# Design review: an antibody Fv against a TfoX family protein

The target was a TfoX family protein from Pseudomonadota, possibly a single domain of it.

Target sequence: MPVSSDYKEFVRELMTPLGSATMKPFFGGFELKYGDVQFAWVLNDTLYFKVDDGNRPDFEEAGVPPFEYERNGKVFAVRKLHEAPAFLFDDPDEMLVWARKAIDAEMRAQKAKAKKKKRPKKNAKAKKNAPSSRAKS

Starting Fv: VH: EVQLVESGGGLVQPGGSLRLSCAASGFTFSDYAMNWVRQAPGKGLEWVSWIDQLTGFAYYADSVKGRFTISRDNAKNSLSLQMNSLRDEDTAVYYCARLNFRRYKPQDSVWGQGTTVTVSS VL: DIQMTQSPSSVSASVGDRVTITCRASQGISKHLAWYQQKPGKAPKFLIYAASNLASGVPSRFSGSGSGTDFTLTISSLQPEDFATYYCLQYTKFPYTFGGGTKVEIK

Backbone model:
């Protein structure tokens, strides 16, 4: 299902206190960025936050699942994206705390990716060419 | 004293429309999301709808989606439920509620005494 | 949608008895479960939030426990005013869903 214009505006208003958050089309929904940091995604009137080991326990404690999609009768989970729990929509201040943690998680991922990209290549076998992609939808 | 008072219930034929109202007092209405919950005669509680305090964005139970519209007027401290295309199964007591499920700053939920909607030929 | 299954649907007990009511969620909801008490003709009364925390003014004979999918409301020593129907409610995700209720009757 597409993202309704009402839901898009609702999420925009929730994130307004962050200051620099933007929303742009992304894989059938909208991404939320703080500057160049993509910290959230909206699809099917559902808000998903970027997650790493630093904030994943909050989502697991809240009992909300990672984003999942179906392909060829199989379900795939995107462990780096979790649904926002419903109680955040009752508590705008806490919503922003979770948004800031998602920003931090993506910043850590970008830093790790940049450091990995700058390592000099050695006479290593091409074993690191194996697919290790994650779904970004 | 925190209070919610529903009004607008009554008897209506299938396919008809009815608008419920809820007057809030004793708290800052514009700080809270609001809910409608209903209870059919002799049955359990069913959550109906939720409305945001910021933009008025709303969630609905599947059983009412497309037929019911929740709305609010923060200047008048009022919550409304417009019910269209009413069916026999919509017969219930309708409660206005501030459920307020904040994880770390819980406040007691507040319920009105309900208003009765009867959908009958 | 998260289905909430309460059991038993009714129980008869004597004053002073320990009464246990269970609620099971169709998927994990962590501790995001509330309990409500409802007497005939009245609005529901808030008892417990976050599975185990008593709401303001609720007597200490009420307690809640559980996490994940399995939850329990316990009345340690049933009093005449505890004759009511009890509902659980999950608030992890929309739509919010109630259990079917448990009617507690005094013998």
């Amino acid at each position: 299902m597409p993202v309704s214009s009402d839901y898009k505006e609702f999420v925009r208003e929730l994130m307004t206190p962050l200051g620099s958050a933007t929303m742009k089309p992304f894989f059938g929904g909208f991404e939320l960025k703080y500057g160049d940091v993509q910290f959230a995604w909206v699809l099917n009137d559902t808000l998903y936050f970027k997650v790493d080991d630093g904030n994943r326990p909050d989502f697991e404690e809240a009992g909300v699942p990672p984003f999942e999609y179906e392909r060829n009768g199989k379900v795939f989970a995107v462990r780096k994206l979790h649904e926002a729990p419903a109680f955040l929509f009752d508590d705008p201040d806490e919503m922003l705390v979770w948004a800031r943690k998602a920003i931090d998680a993506e910043m850590r991922a970008q830093k790790a990716k940049a450091k990995k990209k700058k390592r000099p290549k050695k006479n290593a076998k091409a074993k690191k060419n194996a697919p290790s992609s994650r779904a970004k939808s | 004293e925190v209070q919610l008072v529903e009004s607008g219930g009554g008897l209506v034929q299938p396919g008809g429309s009815l608008r419920l109202s809820c007057a809030a007092s004793g708290f800052t209405f514009s700080d809270y999301a609001m809910n409608w919950v209903r209870q059919a005669p002799g049955k359990g509680l069913e959550w109906v709808s939720w409305i945001d305090q910021l933009t008025g964005f709303a969630y609905y139970a599947d059983s009412v989606k497309g037929r019911f519209t929740i709305s609010r007027d923060n200047a008048k401290n009022s919550l409304s439920l417009q019910m269209n295309s009413l069916r026999d199964e919509d017969t219930a007591v309708y409660y206005c509620a501030r459920l307020n499920f904040r994880r770390y700053k819980p406040q007691d939920s507040v319920w009105g005494q309900g208003t009765t909607v009867t959908v009958s030929s | 949608d998260i289905q909430m299954t309460q059991s038993p649907s009714s129980v008869s007990a004597s004053v002073g008895d320990r009464v246990t009511i269970t609620c099971r969620a169709s998927q994990g909801i962590s501790k995001h479960l509330a309990w409500y008490q409802q007497k005939p003709g009245k609005a529901p009364k808030f008892l417990i939030y976050a599975a185990s925390n008593l709401a303001s003014g609720v007597p200490s004979r009420f307690s809640g426990s559980g996490s994940g999918t399995d939850f329990t409301l316990t009345i340690s020593s049933l009093q005449p005013e505890d004759f009511a129907t009890y509902y659980c409610l999950q608030y992890t995700k929309f739509p919010y869903t109630f259990g079917g209720g448990t009617k507690v009757e005094i013998k």

The target site spanned an N-terminal helix (D6 to E13), the stretch from D58 to V64, and residues between E83 and K101. Numbering runs sequentially along each chain, without an antibody scheme. Every structure was predicted and every binding outcome inferred from those models; nothing was measured. Each mutant was built on and compared with the baseline, the best design up to that point.

## The loops facing target D90 and E61

VH F101K replaced a CDR-H3 phenylalanine whose backbone hydrogen-bonded to target D90. Computed binding went down. The lysine found no stable partner, and although VH W50 and VH N100 gained contacts with D90, VL K93 lost its salt bridge to target E83. The ring may have helped shape the loop.

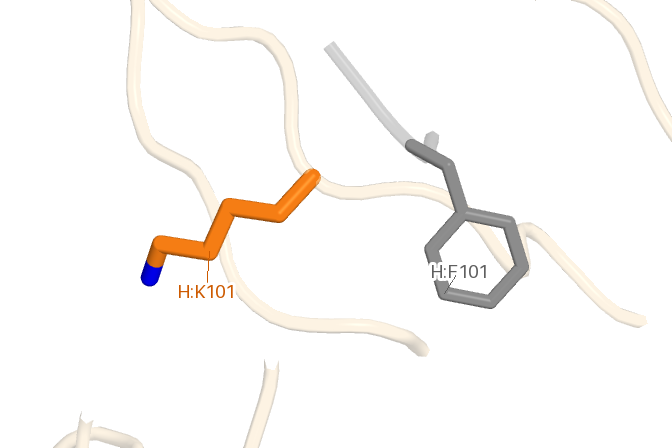
VH F101K, with the old binder overlaid on the new pose, the old side chain gray and the new orange; target residues, blue in other close-ups, are too distant to appear. Throughout, dashed lines are the polar contacts of just the one model drawn; the text goes by what most predictions agree on, which may be fewer bonds.

In CDR-L1, VL S30V changed a serine that lay against target E61 and A62 and hydrogen-bonded to the E61 backbone. Predicted affinity fell. Valine touched only target G63, and its lack of a hydroxyl for that bond probably accounted for the loss.

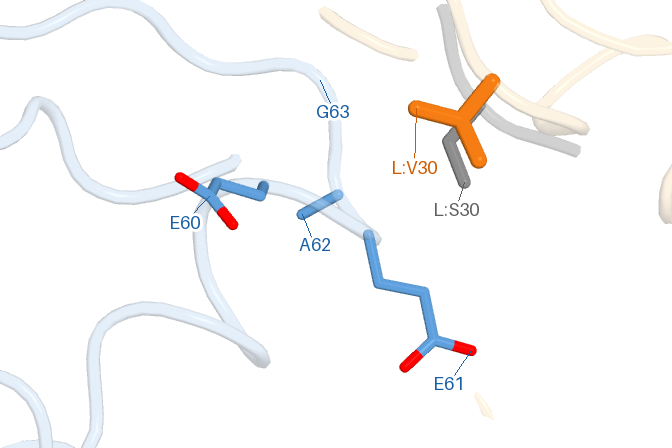
VL S30V beside target E60, E61, A62 and G63.

VH W50N exchanged a CDR-H2 tryptophan that rested on target F10 and F89 while hydrogen-bonding to D90. Computed binding dropped sharply. Asparagine merely grazed D90, apparently too small to replace an indole that served aromatic and acidic partners at once.

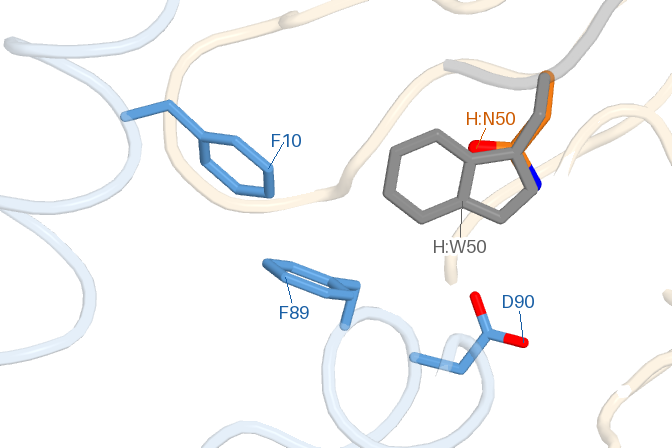
VH W50N with target F10, F89 and D90.

VH N100R altered an asparagine that only brushed target D90. Predicted affinity rose, and this mutant became the baseline. Arginine hydrogen-bonded to the D90 backbone, while VH R102 and VH R103 gained salt bridges to target D91 and D58, respectively; VH Y104 left target E94. Longer reach and positive charge likely suited this acidic surface.

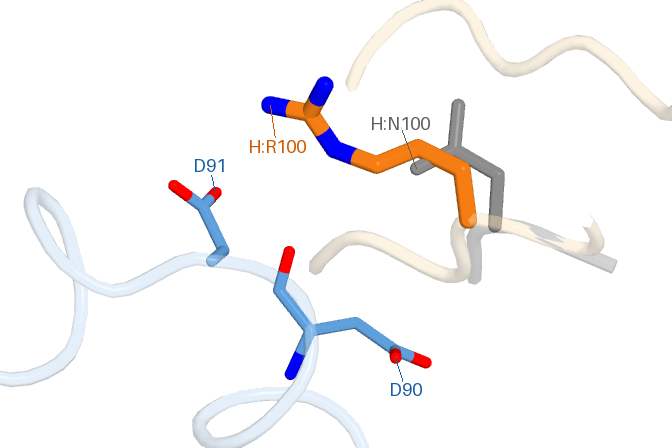
VH N100R near target D90 and D91.

## The target's N-terminal helix

VH T55S removed a methyl group from a threonine lying against target E9, F10 and E13. Computed binding declined. Serine kept only F10, and VH L54 also lost touch with E13, suggesting that the methyl helped seat CDR-H2 on the helix.

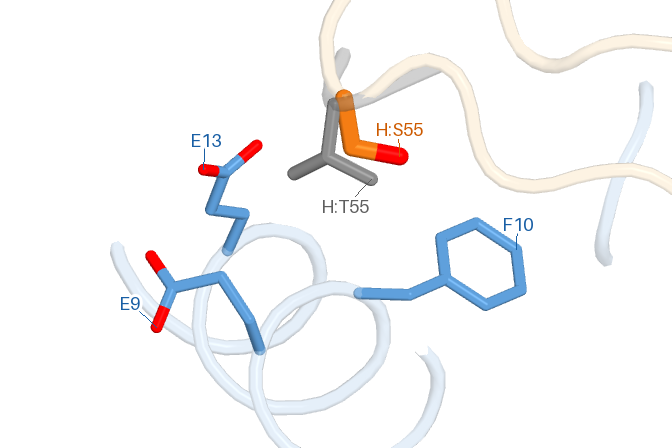
VH T55S alongside target E9, F10 and E13.

## CDR-H3 at target D90 and D91

VH R102L put leucine in place of an arginine salt-bridged to target D91. Predicted affinity fell. Leucine still touched D91 but could not pair with its charge, the probable cause.

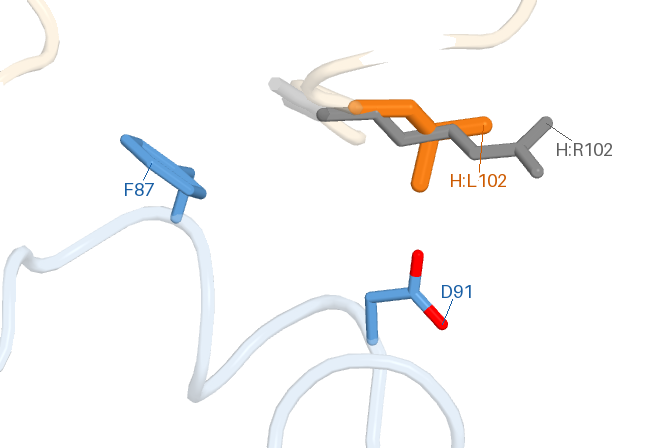
VH R102L with target F87 and D91.

VH R100E reversed the charge of the arginine that hydrogen-bonded to the target D90 backbone. Computed binding went down steeply. Glutamate made no lasting contact, VH R102 lost its bridge to target D91, and VH R103 no longer lay against target D58 and W98. Repulsion from the aspartates plausibly disturbed the wider loop.

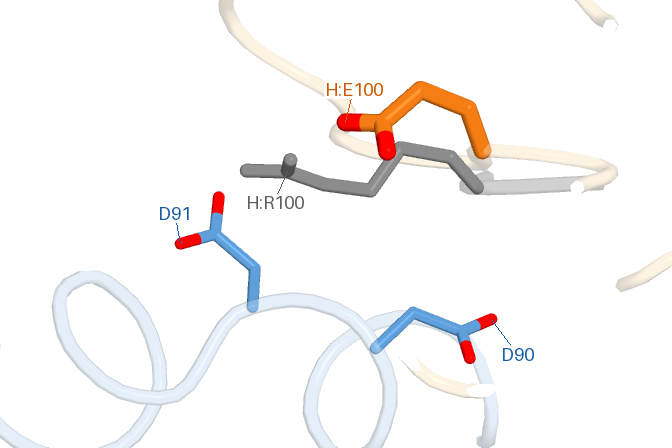
VH R100E near target D90 and D91.

The double mutant VH R102N/VL I29V changed the arginine paired with target D91 and an isoleucine that skimmed target A62. A large fall in predicted affinity followed. Asparagine offered D91 only a hydrogen bond, while valine still skimmed A62. VH Y104 regained target E94, and VL F94 lost target F89. The missing charge may have contributed, but neither substitution was tested alone.

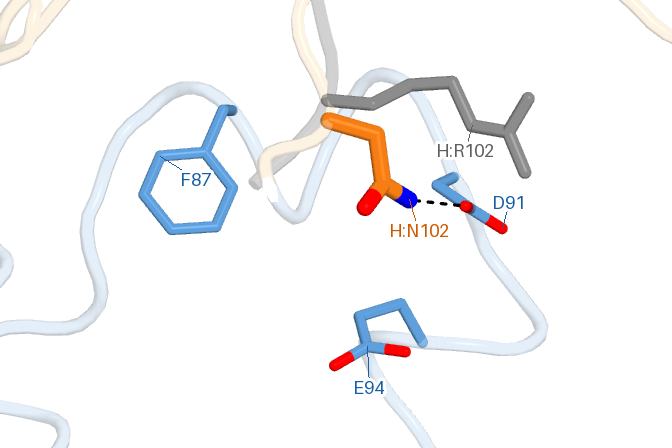
VH R102N with target F87, D91 and E94.

VH F101Y/VL Y91M altered the phenylalanine whose backbone bonded to target D90, plus a tyrosine in faint contact with target A86 and F87. Computed binding ended far below the baseline. The new tyrosine only grazed F87, without the D90 bond, while methionine kept the faint contacts. Among other shifts, VH R103 left F87 and VH K105 lost its salt bridge to target D91. CDR-H3 seemed to have moved, though either substitution could have been responsible.

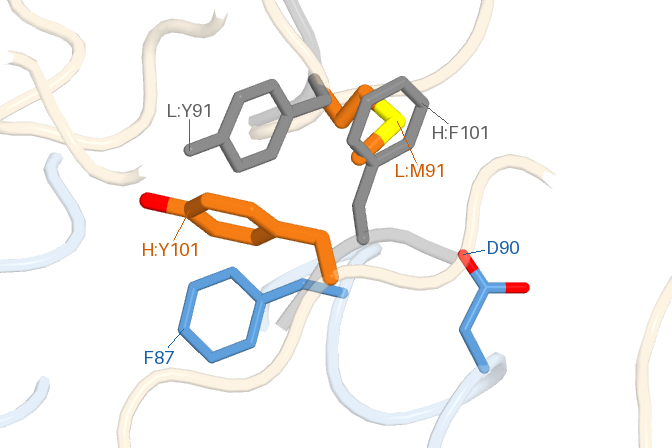
VH F101Y/VL Y91M around target F87 and D90.

VH R102K swapped the arginine bridging to target D91 for another positive residue. Predicted affinity decreased. Lysine touched D91 and retained the salt bridge, but VH K105 lost its own bridge there. Charge alone thus appeared insufficient; arginine's broad guanidinium group may have let both residues share the aspartate.

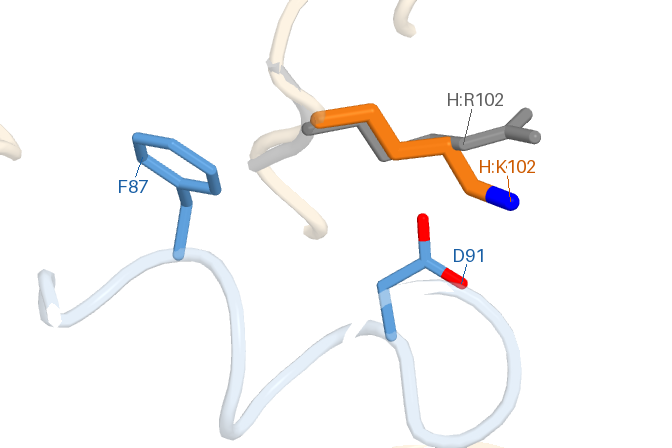
VH R102K beside target F87 and D91.

VH F101K was tried again, now next to VH R100, with the phenylalanine's backbone still bonding to target D90. Computed binding went down heavily, and the mutant could not be placed reliably on the target. Its contacts therefore offered no explanation, although a structural role for the ring would fit.

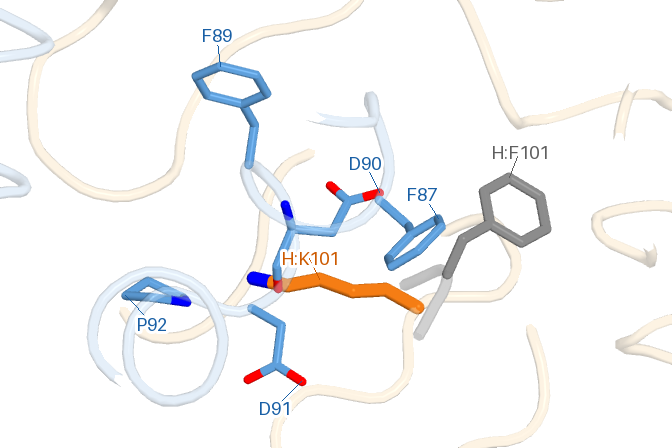
VH F101K overlaid on the earlier design's pose, with target F87, F89, D90, D91 and P92.

## CDR-L3 and the neighboring VH loops

VL T92F replaced a threonine that shared a backbone-to-backbone hydrogen bond with target A86. Predicted affinity rose, and the substitution joined the baseline. Phenylalanine settled against target G63 and V64, and VH W50 added packing with target D90. Covering that nonpolar patch presumably outweighed losing the A86 bond, the VL K93 bridge to target E83 and the VL F94 contact with target F89.

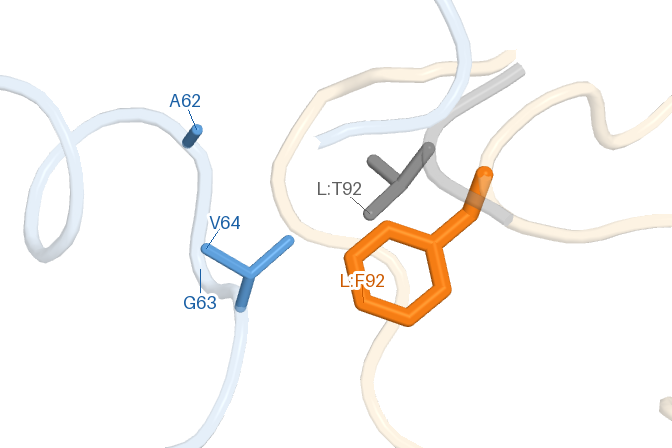
VL T92F with target A62, G63 and V64.

VH Y104R/VL Y96R exchanged two tyrosines: the first touched and hydrogen-bonded to target E61, and the second hydrogen-bonded to target D90. Computed binding went up, so both were carried forward. Each arginine formed a salt bridge with its predecessor's partner. Elsewhere, D90 gained a backbone bond from VH F101 but lost its packing with VH W50, and VH R103 approached the like-charged target K101. Charge pairing likely drove the gain, though neither substitution could be credited separately.

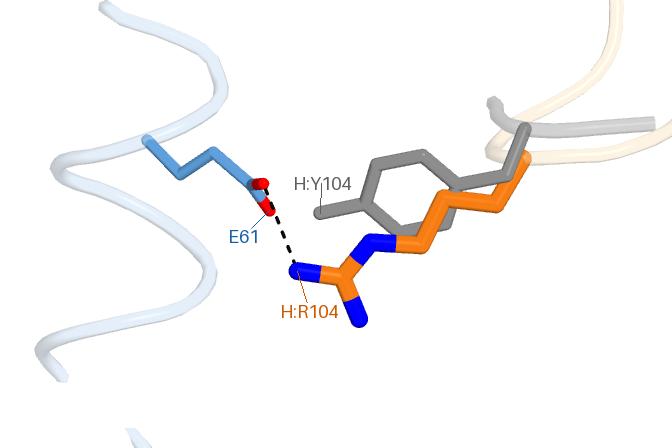
VH Y104R beside target E61.

VH D52F introduced a ring where an aspartate had rested on target F10. Predicted affinity was essentially unchanged, and the baseline stood. Phenylalanine reached target F10, L14 and P92, and VH L54 picked up target E13. The contacts did not explain why this extra packing brought no benefit.

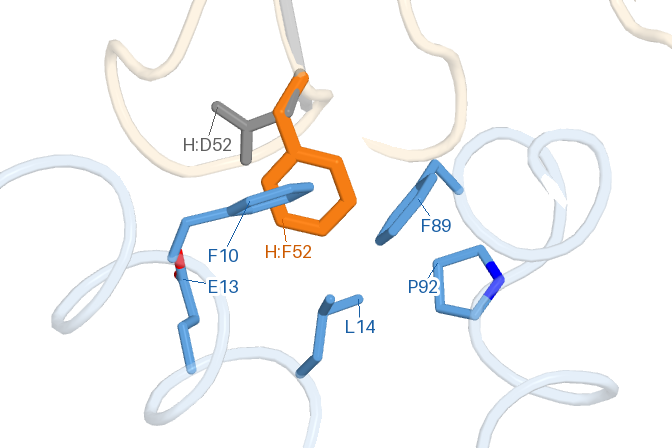
VH D52F among target F10, E13, L14, F89 and P92.

## The whole interface

The best design was VH N100R/VH Y104R/VL T92F/VL Y96R, with a confidently modelled interface and computed binding far above that of the starting Fv.

Final Fv: VH: EVQLVESGGGLVQPGGSLRLSCAASGFTFSDYAMNWVRQAPGKGLEWVSWIDQLTGFAYYADSVKGRFTISRDNAKNSLSLQMNSLRDEDTAVYYCARLRFRRRKPQDSVWGQGTTVTVSS VL: DIQMTQSPSSVSASVGDRVTITCRASQGISKHLAWYQQKPGKAPKFLIYAASNLASGVPSRFSGSGSGTDFTLTISSLQPEDFATYYCLQYFKFPRTFGGGTKVEIK

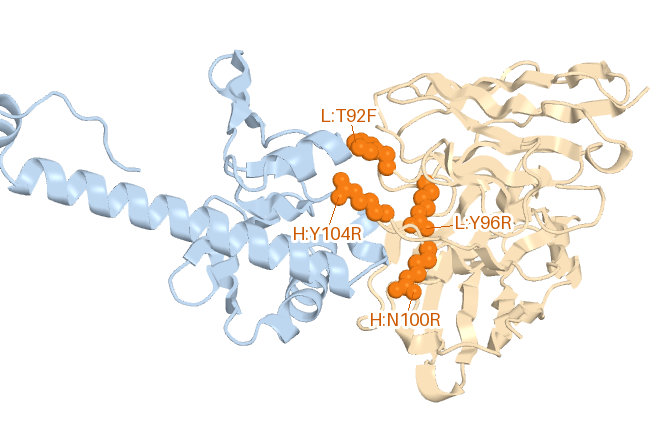
The final complex, with the target pale blue, the binder pale orange and the substituted side chains as orange spheres.

The predictions favored positive side chains facing target D58, E61, D90, D91 and E94: arginines at VH 100 and VH 102, and the jointly tested pair at VH 104 and VL 96. VH R103 and VH K105 supplied further salt bridges but were never varied. VH R102 outperformed leucine and lysine, although in the final model it only packed against target D91.

The models also favored tryptophan at VH 50 over target F10 and F89, phenylalanine at VL 92 against target G63 and V64, and phenylalanine at VH 101, along with threonine at VH 55 and a hydrogen-bonding serine at VL 30. They argued against an acid at VH 100, smaller side chains at VH 50 or VH 55, and indiscriminate positive charge, since lysine at VH 101 lowered predicted affinity in both backgrounds.